User: The target is a PPOX class F420-dependent enzyme from Actinomycetota: MTLNPEVRRAFDSTALAHLATVLPDGSPHSIPLWVGTRGDHIVFLTGPQSRKARNLRRDPRVALSVAPADNPYQPVIVRGRVVEWIEGDAAWEIIDEISTKYIGQPYSREQDRVVLVVEAEHQTVGLT

The starting binder is a nanobody: QLQLVESGGGLVQAGGSLRLSCTASGSAGAMGWFRQGPGKEREFVAVIFRITGWTYYVDSVKGRFTISRDNAKNTLYLQMNSLKSEDTAVYYCAAFTNRKPKWKYWGKGTRVTVSS

Backbone model:
Amino acid sequence: MTLNPEVRRAFDSTALAHLATVLPDGSPHSIPLWVGTRGDHIVFLTGPQSRKARNLRRDPRVALSVAPADNPYQPVIVRGRVVEWIEGDAAWEIIDEISTKYIGQPYSREQDRVVLVVEAEHQTVGLT
Amino acid sequence: QLQLVESGGGLVQAGGSLRLSCTASGSAGAMGWFRQGPGKEREFVAVIFRITGWTYYVDSVKGRFTISRDNAKNTLYLQMNSLKSEDTAVYYCAAFTNRKPKWKYWGKGTRVTVSS
């Protein structure tokens, strides 16, 4: 699904995204994180044994929201699914792009990371 | 050991343009520009990634500065247009690689002075 311009702008900004995933018992889990875009996909990094990674291996459904700092009353909301997991050097290039966007620095290699690629299935702009 | 040499700094009037160059002794995964103004800490200006060509700029220079590279010459450029007095700084070329995932490699800097 092609990203709406407002959605793309929000996920390319330095605002945090809030990711929702599904726990084993069906309960929601939510955590803020860094995000970026790659083509019409949303990408983020995580530890391969993190709660969100374990949830997404079992159930690839996600919800993501961003409230832009310059317009927090026009949030963007995406529902979709993880369609690809990237590891190794290709992942680290994406990770360094995301890290440089948020903090102007490449990401530390002290811990292992993977990149999850999200295909948007529904996109919403604004509170109403 | 990657070596970086900047050139192209100088004195320019406000509203003017200047192009900085940085020649590298080899290739790097990402190259960028930082600057340090009088009495200030060094700040990020712009980055370009070798493979993807992805670029990013600090907000204060968006629309005025353009980062680019010539991979055949291992040369990084910063085109600076619509210069303002607050752009006065020493400009540093910097780079990192996958093996050195820090801004490990730095040039000695080139001075840019924007006069009113």
């Amino acid at each position: 699904m092609t990203l709406n311009p407002e959605v793309r702008r929000a996920f390319d900004s330095t605002a945090l995204a809030h990711l929702a995933t599904v726990l084993p018992d069906g309960s929601p889990h939510s955590i803020p994180l860094w995000v970026g875009t790659r083509g019409d996909h949303i990408v983020f990094l995580t530890g391969p044994q993190s709660r969100k990674a374990r949830n997404l291996r079992r159930d690839p459904r996600v919800a993501l929201s961003v409230a832009p700092a310059d317009n927090p009353y026009q949030p963007v909301i995406v529902r979709g699914r993880v369609v690809e997991w990237i590891e190794g050097d290709a992942a680290w290039e994406i990770i360094d792009e995301i890290s440089t966007k948020y903090i102007g620095q490449p990401y530390s290699r002290e811990q292992d990371r993977v990149v999850l690629v999200v295909e948007a299935e529904h996109q919403t702009v604004g509170l109403t | 050991q990657l070596q970086l040499v900047e050139s192209g700094g100088g004195l320019v009037q406000a509203g003017g343009s200047l192009r900085l160059s940085c020649t590298a002794s080899g290739s790097a995964g990402a190259m960028g520009w930082f600057r340090q103004g009088p009495g200030k800490e060094r700040e990020f200006v712009a980055v370009i990634f070798r493979i993807t060509g992805w670029t990013y700029y600090v907000d204060s220079v968006k629309g005025r500065f353009t980062i680019s590279r010539d991979n055949a010459k291992n040369t990084l450029y910063l085109q600076m247009n619509s210069l303002k007095s607050e752009d006065t700084a020493v400009y540093y070329c910097a780079a990192f690689t996958n093996r050195k995932p820090k801004w490990k490699y730095w040039g000695k800097g080139t001075r840019v002075t924007v006069s009113s």

Where do they meet?

Expert: The site on the target combines a helical stretch, bearing Glu93, Asp96, Glu97, Thr100 and Lys101, with the following loop from Gly104 to Arg109. Numbering runs sequentially along each chain, without an antibody scheme. All structures and binding effects here come from computation rather than measurement. Each round is compared with the parent, the best design up to that point.

User: What does Pro101Asn/Trp103Lys do to the binder?

Expert: Binder Pro101 rests against target Arg109, while binder Trp103 hydrogen-bonds to the backbone of target Gly104 and lies against Gln105 and Pro106. The variant is predicted to bind worse. It has no reliable placement on the target, but replacing rings with flexible polar side chains probably weakens the fit against the loop.

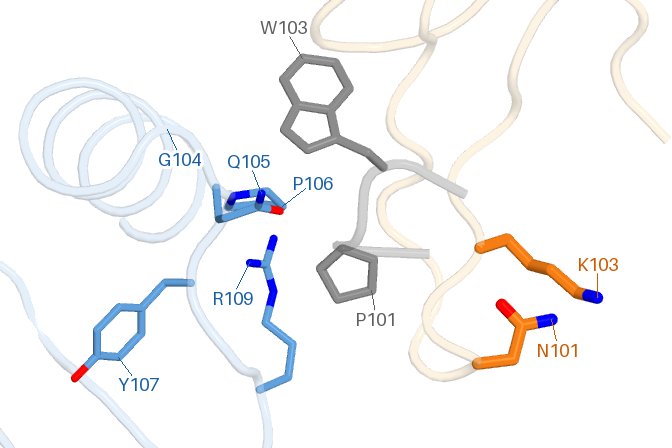
Pro101Asn/Trp103Lys is overlaid on the parent's pose near target Gly104, Gln105, Pro106 and Arg109, with old side chains gray, new ones orange and target residues blue. Dashes in these pictures mark polar contacts in a single prediction; the description keeps to bonds found in a majority of the models.

User: What about Phe96Met/Pro101Arg?

Expert: Binder Phe96 touches target Asp96 and Pro106, spanning helix and loop, and binder Pro101 meets target Arg109. Predicted affinity falls. The new contacts are uncertain. Methionine may fit less well than a flat ring, or the new arginine may repel target Arg109.

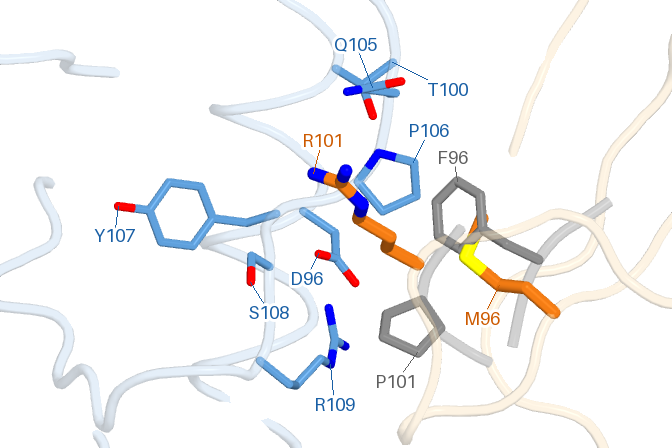
Phe96Met/Pro101Arg is shown with target Asp96, Pro106 and Arg109.

User: How does Phe49Arg/Lys102Gly fare?

Expert: Binder Phe49 lies over target Asp96 and Glu97, whereas binder Lys102 only grazes target Pro106. The pair is predicted to be deleterious, and no clear binding geometry emerges. Arginine might seem suited to acidic neighbors, but this spot may need the ring's packing. Glycine could also loosen the binder's loop.

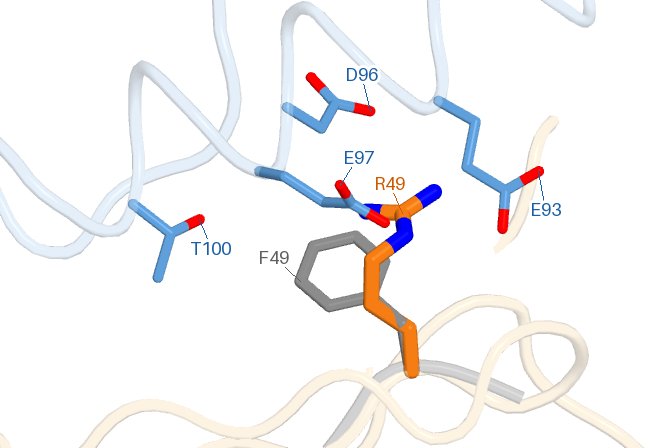
Phe49Arg is overlaid on the parent's pose beside target Glu93, Asp96, Glu97 and Thr100.

User: And Tyr56Trp/Phe96Lys?

Expert: Binder Tyr56 leans on target Lys101, and binder Phe96 on target Asp96 and Pro106. This variant is predicted to bind worse. It cannot be placed with confidence, so the cause is a guess: partly burying a lysine may be costly, or tryptophan may be too bulky.

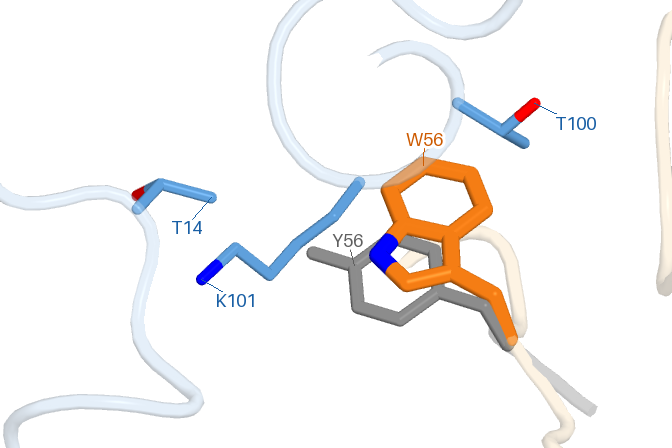
Tyr56Trp is shown with target Thr14, Thr100 and Lys101.

User: What happens with Ile51Gln/Pro101Glu?

Expert: Binder Ile51 just reaches target Glu93, and binder Pro101 sits against target Arg109. Predicted affinity drops, with no dependable model of the complex. Glutamate could in principle pair with that arginine, but proline's shape and stiffness may matter more. The glutamine's share is unknown.

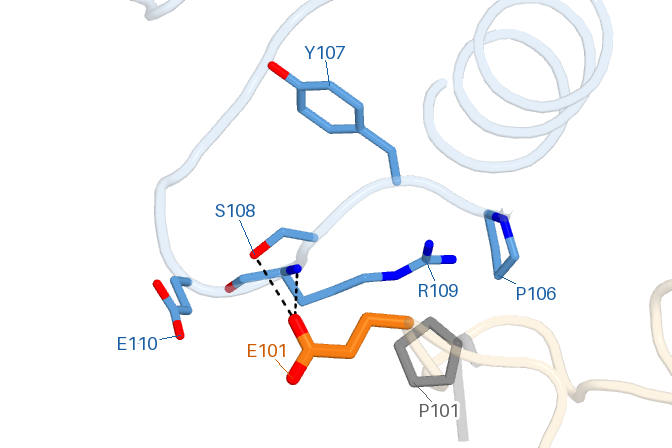
Pro101Glu is shown beside the target stretch from Pro106 to Glu110.

User: What about Trp54Ser/Asn98Gly?

Expert: Binder Trp54 covers target Glu97 and Lys101, and binder Asn98 hydrogen-bonds to target Asp89 and Arg109. The combination is predicted to be deleterious, so the starting design remains the parent. The variant's position is unresolved. Glycine has no side chain to offer hydrogen bonds, a plausible cost, though serine may contribute too.

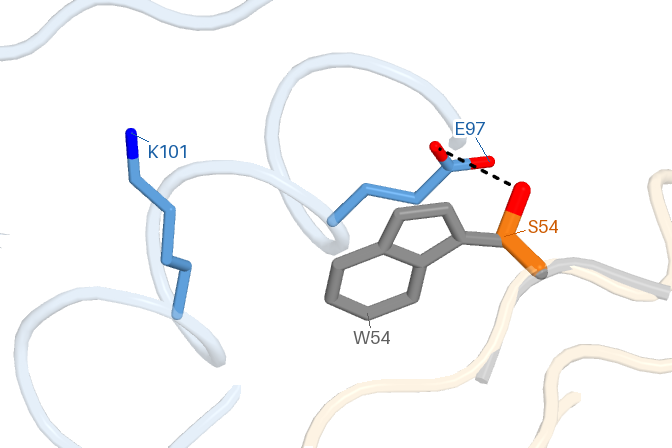
Trp54Ser is shown with target Glu97 and Lys101.

User: And Trp54Asn alone?

Expert: This replaces the same binder tryptophan lying over target Glu97 and Lys101. Predicted affinity rises, and the variant becomes the parent. Binder Asn54 touches target Glu97 and hydrogen-bonds to it. Binder Tyr56 now does the same, and binder Phe49 gains contact with target Thr100. A compact hydrogen-bond donor appears to suit the carboxylate and let its neighbors settle against the helix. Losing tryptophan's bulk is therefore unlikely to explain the previous round by itself.

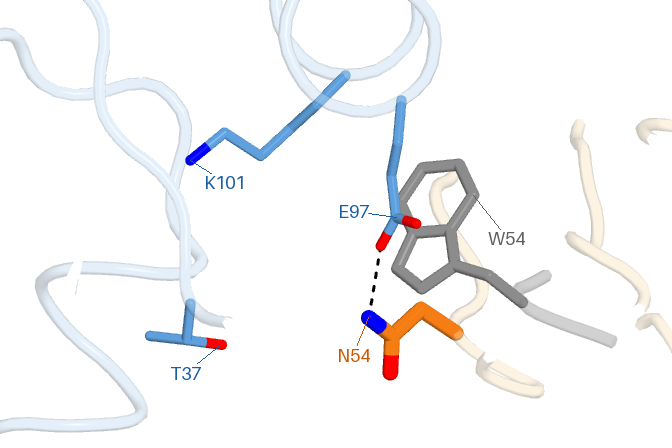
Trp54Asn is shown with target Thr37, Glu97 and Lys101.

User: What does Phe96Thr do on that parent?

Expert: Binder Phe96 still spans target Asp96 and Pro106. With threonine, the design is predicted to bind far worse and has no trustworthy pose. Because this mutation comes alone, it shows that the position matters. A small polar side chain probably cannot fill the space between the target's helix and loop.

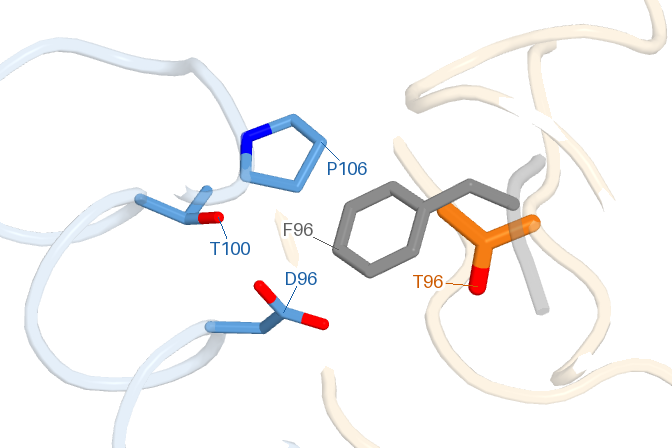
Phe96Thr is overlaid on the parent's pose near target Asp96, Thr100 and Pro106.

User: How about Phe49Arg/Tyr56Lys?

Expert: Binder Phe49 contacts target Asp96, Glu97 and Thr100. Binder Tyr56 hydrogen-bonds to target Glu97 and rests against both it and Lys101. Predicted affinity falls sharply. No new contacts can be assigned reliably, but positive charge seems a poor substitute for these rings, and the new lysine could be repelled by target Lys101.

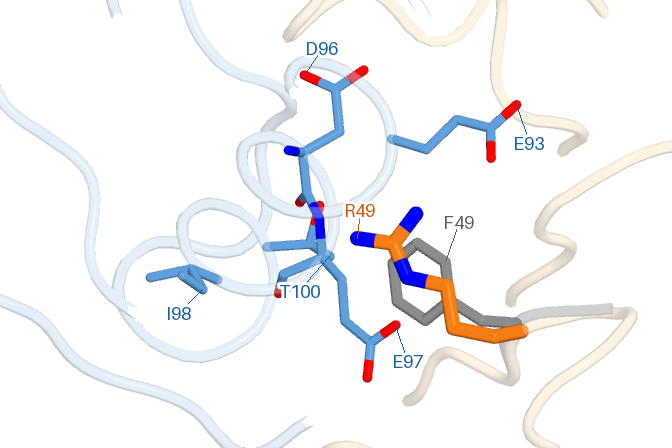
Phe49Arg is overlaid on the parent's pose with target Asp96, Glu97 and Thr100.

User: What comes of Lys102Val/Lys104Glu?

Expert: Binder Lys102 brushes target Pro106, and binder Lys104 has no lasting contact with the target. The pair is predicted to be beneficial, and both mutations are carried forward. Binder Val102 likewise only brushes that proline, and binder Glu104 makes no consistent contact, so the contacts do not explain the gain.

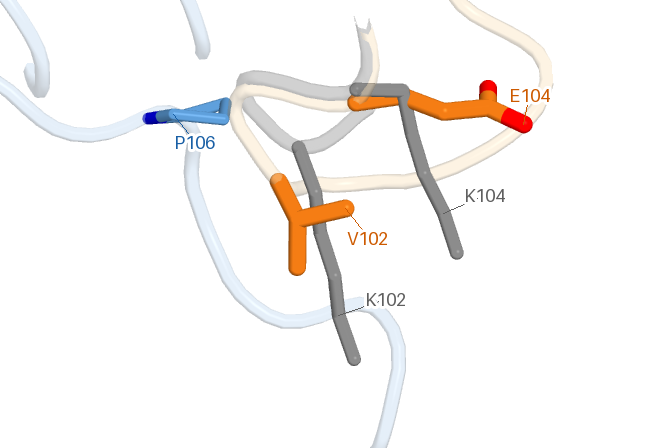
Lys102Val/Lys104Glu is shown with target Pro106.

User: And Tyr56Arg/Pro101Ile?

Expert: Binder Tyr56 has its hydrogen bond to target Glu97 and its packing against Glu97 and Lys101. In this parent, binder Pro101 lies along target Pro106, Ser108 and Arg109. The variant is predicted to bind much worse, and its placement is uncertain. It may disturb the hold on helix and loop together, though the effects cannot be separated.

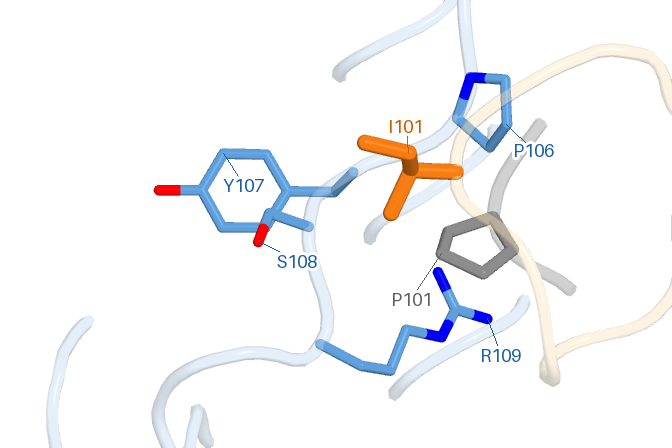
Pro101Ile is shown with target Pro106, Tyr107, Ser108 and Arg109.

User: What about Phe96Ile/Pro101Gly?

Expert: Binder Phe96 meets target Asp96 and Pro106, and binder Pro101 meets target Pro106, Ser108 and Arg109. The change is predicted to be strongly deleterious. Binder Ile96 keeps contact with target Pro106 but loses Asp96, while binder Gly101 only skims target Pro106, Tyr107 and Arg109. The smaller residues probably leave the interface underpacked, and glycine may add unhelpful flexibility.

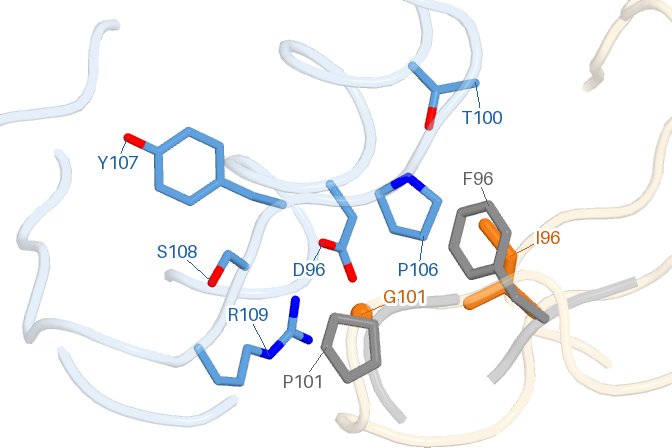
Phe96Ile/Pro101Gly is shown with target Asp96, Pro106, Tyr107 and Arg109.

User: How does Gly29Asn fare?

Expert: Binder Gly29 has no persistent contact with the target. The variant is predicted to bind better and becomes the parent. Binder Asn29 makes only glancing contact with target Glu93, and binder Phe44 loses its packing against target Thr100. These changes offer no clear reason for the improvement.

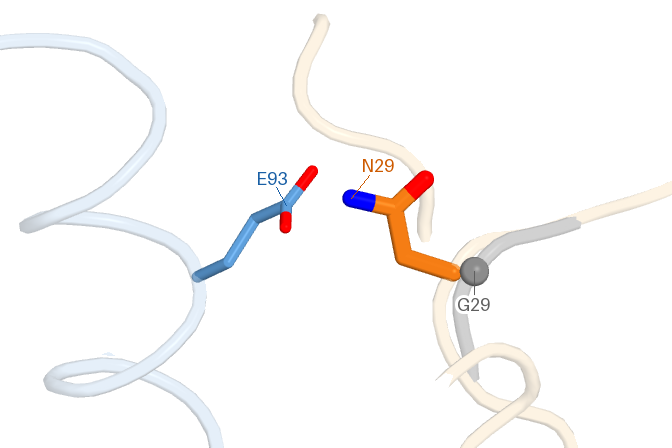
Gly29Asn is shown with target Glu93.

User: What does Val47Gly/Ile51Lys do?

Expert: Binder Val47 rests on target Thr100, and binder Ile51 scarcely reaches target Glu93. Predicted affinity rises, so both mutations join the parent. Binder Gly47 has no regular target contact, but binder Lys51 lies against target Glu93 and forms a salt bridge with it. Packing is also gained between binder Phe44 and target Thr100, binder Thr52 and target Glu97, and binder Trp103 and target Pro106. The charge pairing is a plausible contributor, though removing valine may also help the surfaces settle.

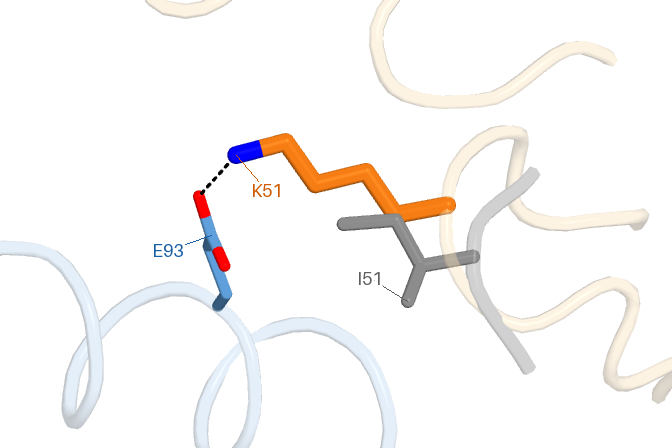
Ile51Lys is shown with target Glu93.

User: And Lys51Ile/Phe96Tyr?

Expert: Binder Lys51 makes that salt bridge with target Glu93, and binder Phe96 touches target Asp96 and Pro106. This design is predicted to bind far worse, and the parent stays. Binder Ile51 has no stable contact, and binder Tyr96 retains only target Pro106. Binder Phe49 loses target Asp96 and binder Trp103 loses target Pro106, although binder Pro101 gains contact with that proline. The missing salt bridge probably hurts, and tyrosine's hydroxyl may disturb a close fit, but neither effect is isolated.

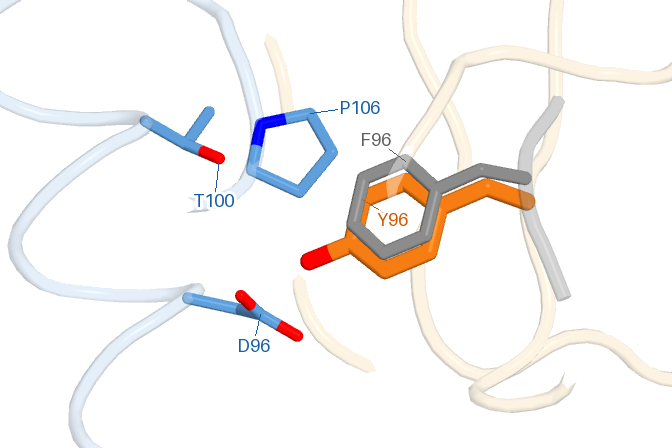
Phe96Tyr is shown with target Asp96, Thr100 and Pro106.

User: Which design is best overall?

Expert: The one carrying Gly29Asn/Val47Gly/Ile51Lys/Trp54Asn/Lys102Val/Lys104Glu is predicted to bind far better than the start, and its interface is modelled with confidence. Its sequence is: QLQLVESGGGLVQAGGSLRLSCTASGSANAMGWFRQGPGKEREFVAGIFRKTGNTYYVDSVKGRFTISRDNAKNTLYLQMNSLKSEDTAVYYCAAFTNRKPVWEYWGKGTRVTVSS

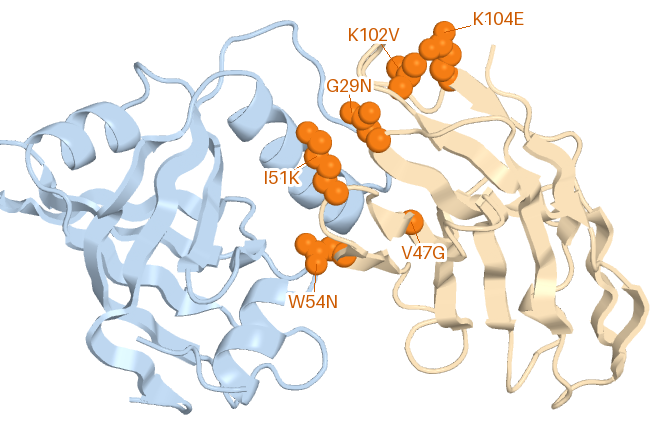
The whole final complex is shown with the target pale blue, the binder pale orange and the side chains that differ from the start as orange spheres.

User: So what does this target want from a binder?

Expert: Along the target helix, the predictions favor aromatic packing combined with well-placed polar partners. Binder Phe49 covers target Asp96, Glu97 and Thr100. Binder Thr52, Asn54 and Tyr56 hydrogen-bond to target Glu97, with asparagine preferred over tryptophan at 54, and binder Lys51 supplies a positive charge for target Glu93. Binder Phe44 against target Thr100 and Gly104, and binder Asp59 hydrogen-bonded to target Thr14, also belong to the modelled interface, though neither is varied.

Toward the target loop, the predictions favor rings: binder Phe96 across target Asp96 and Pro106, binder Pro101 against target Arg109, and binder Trp103 along target Gln105 and Pro106, with a hydrogen bond to the Gly104 backbone.

They argue against replacing binder Phe96, most directly with threonine. They also disfavor trading the rings at binder positions 49, 56, 101 and 103 for charged side chains, though that evidence comes only from paired mutations. Positive charge appears to suit this acidic patch where it reaches a partner without displacing a well-packed ring.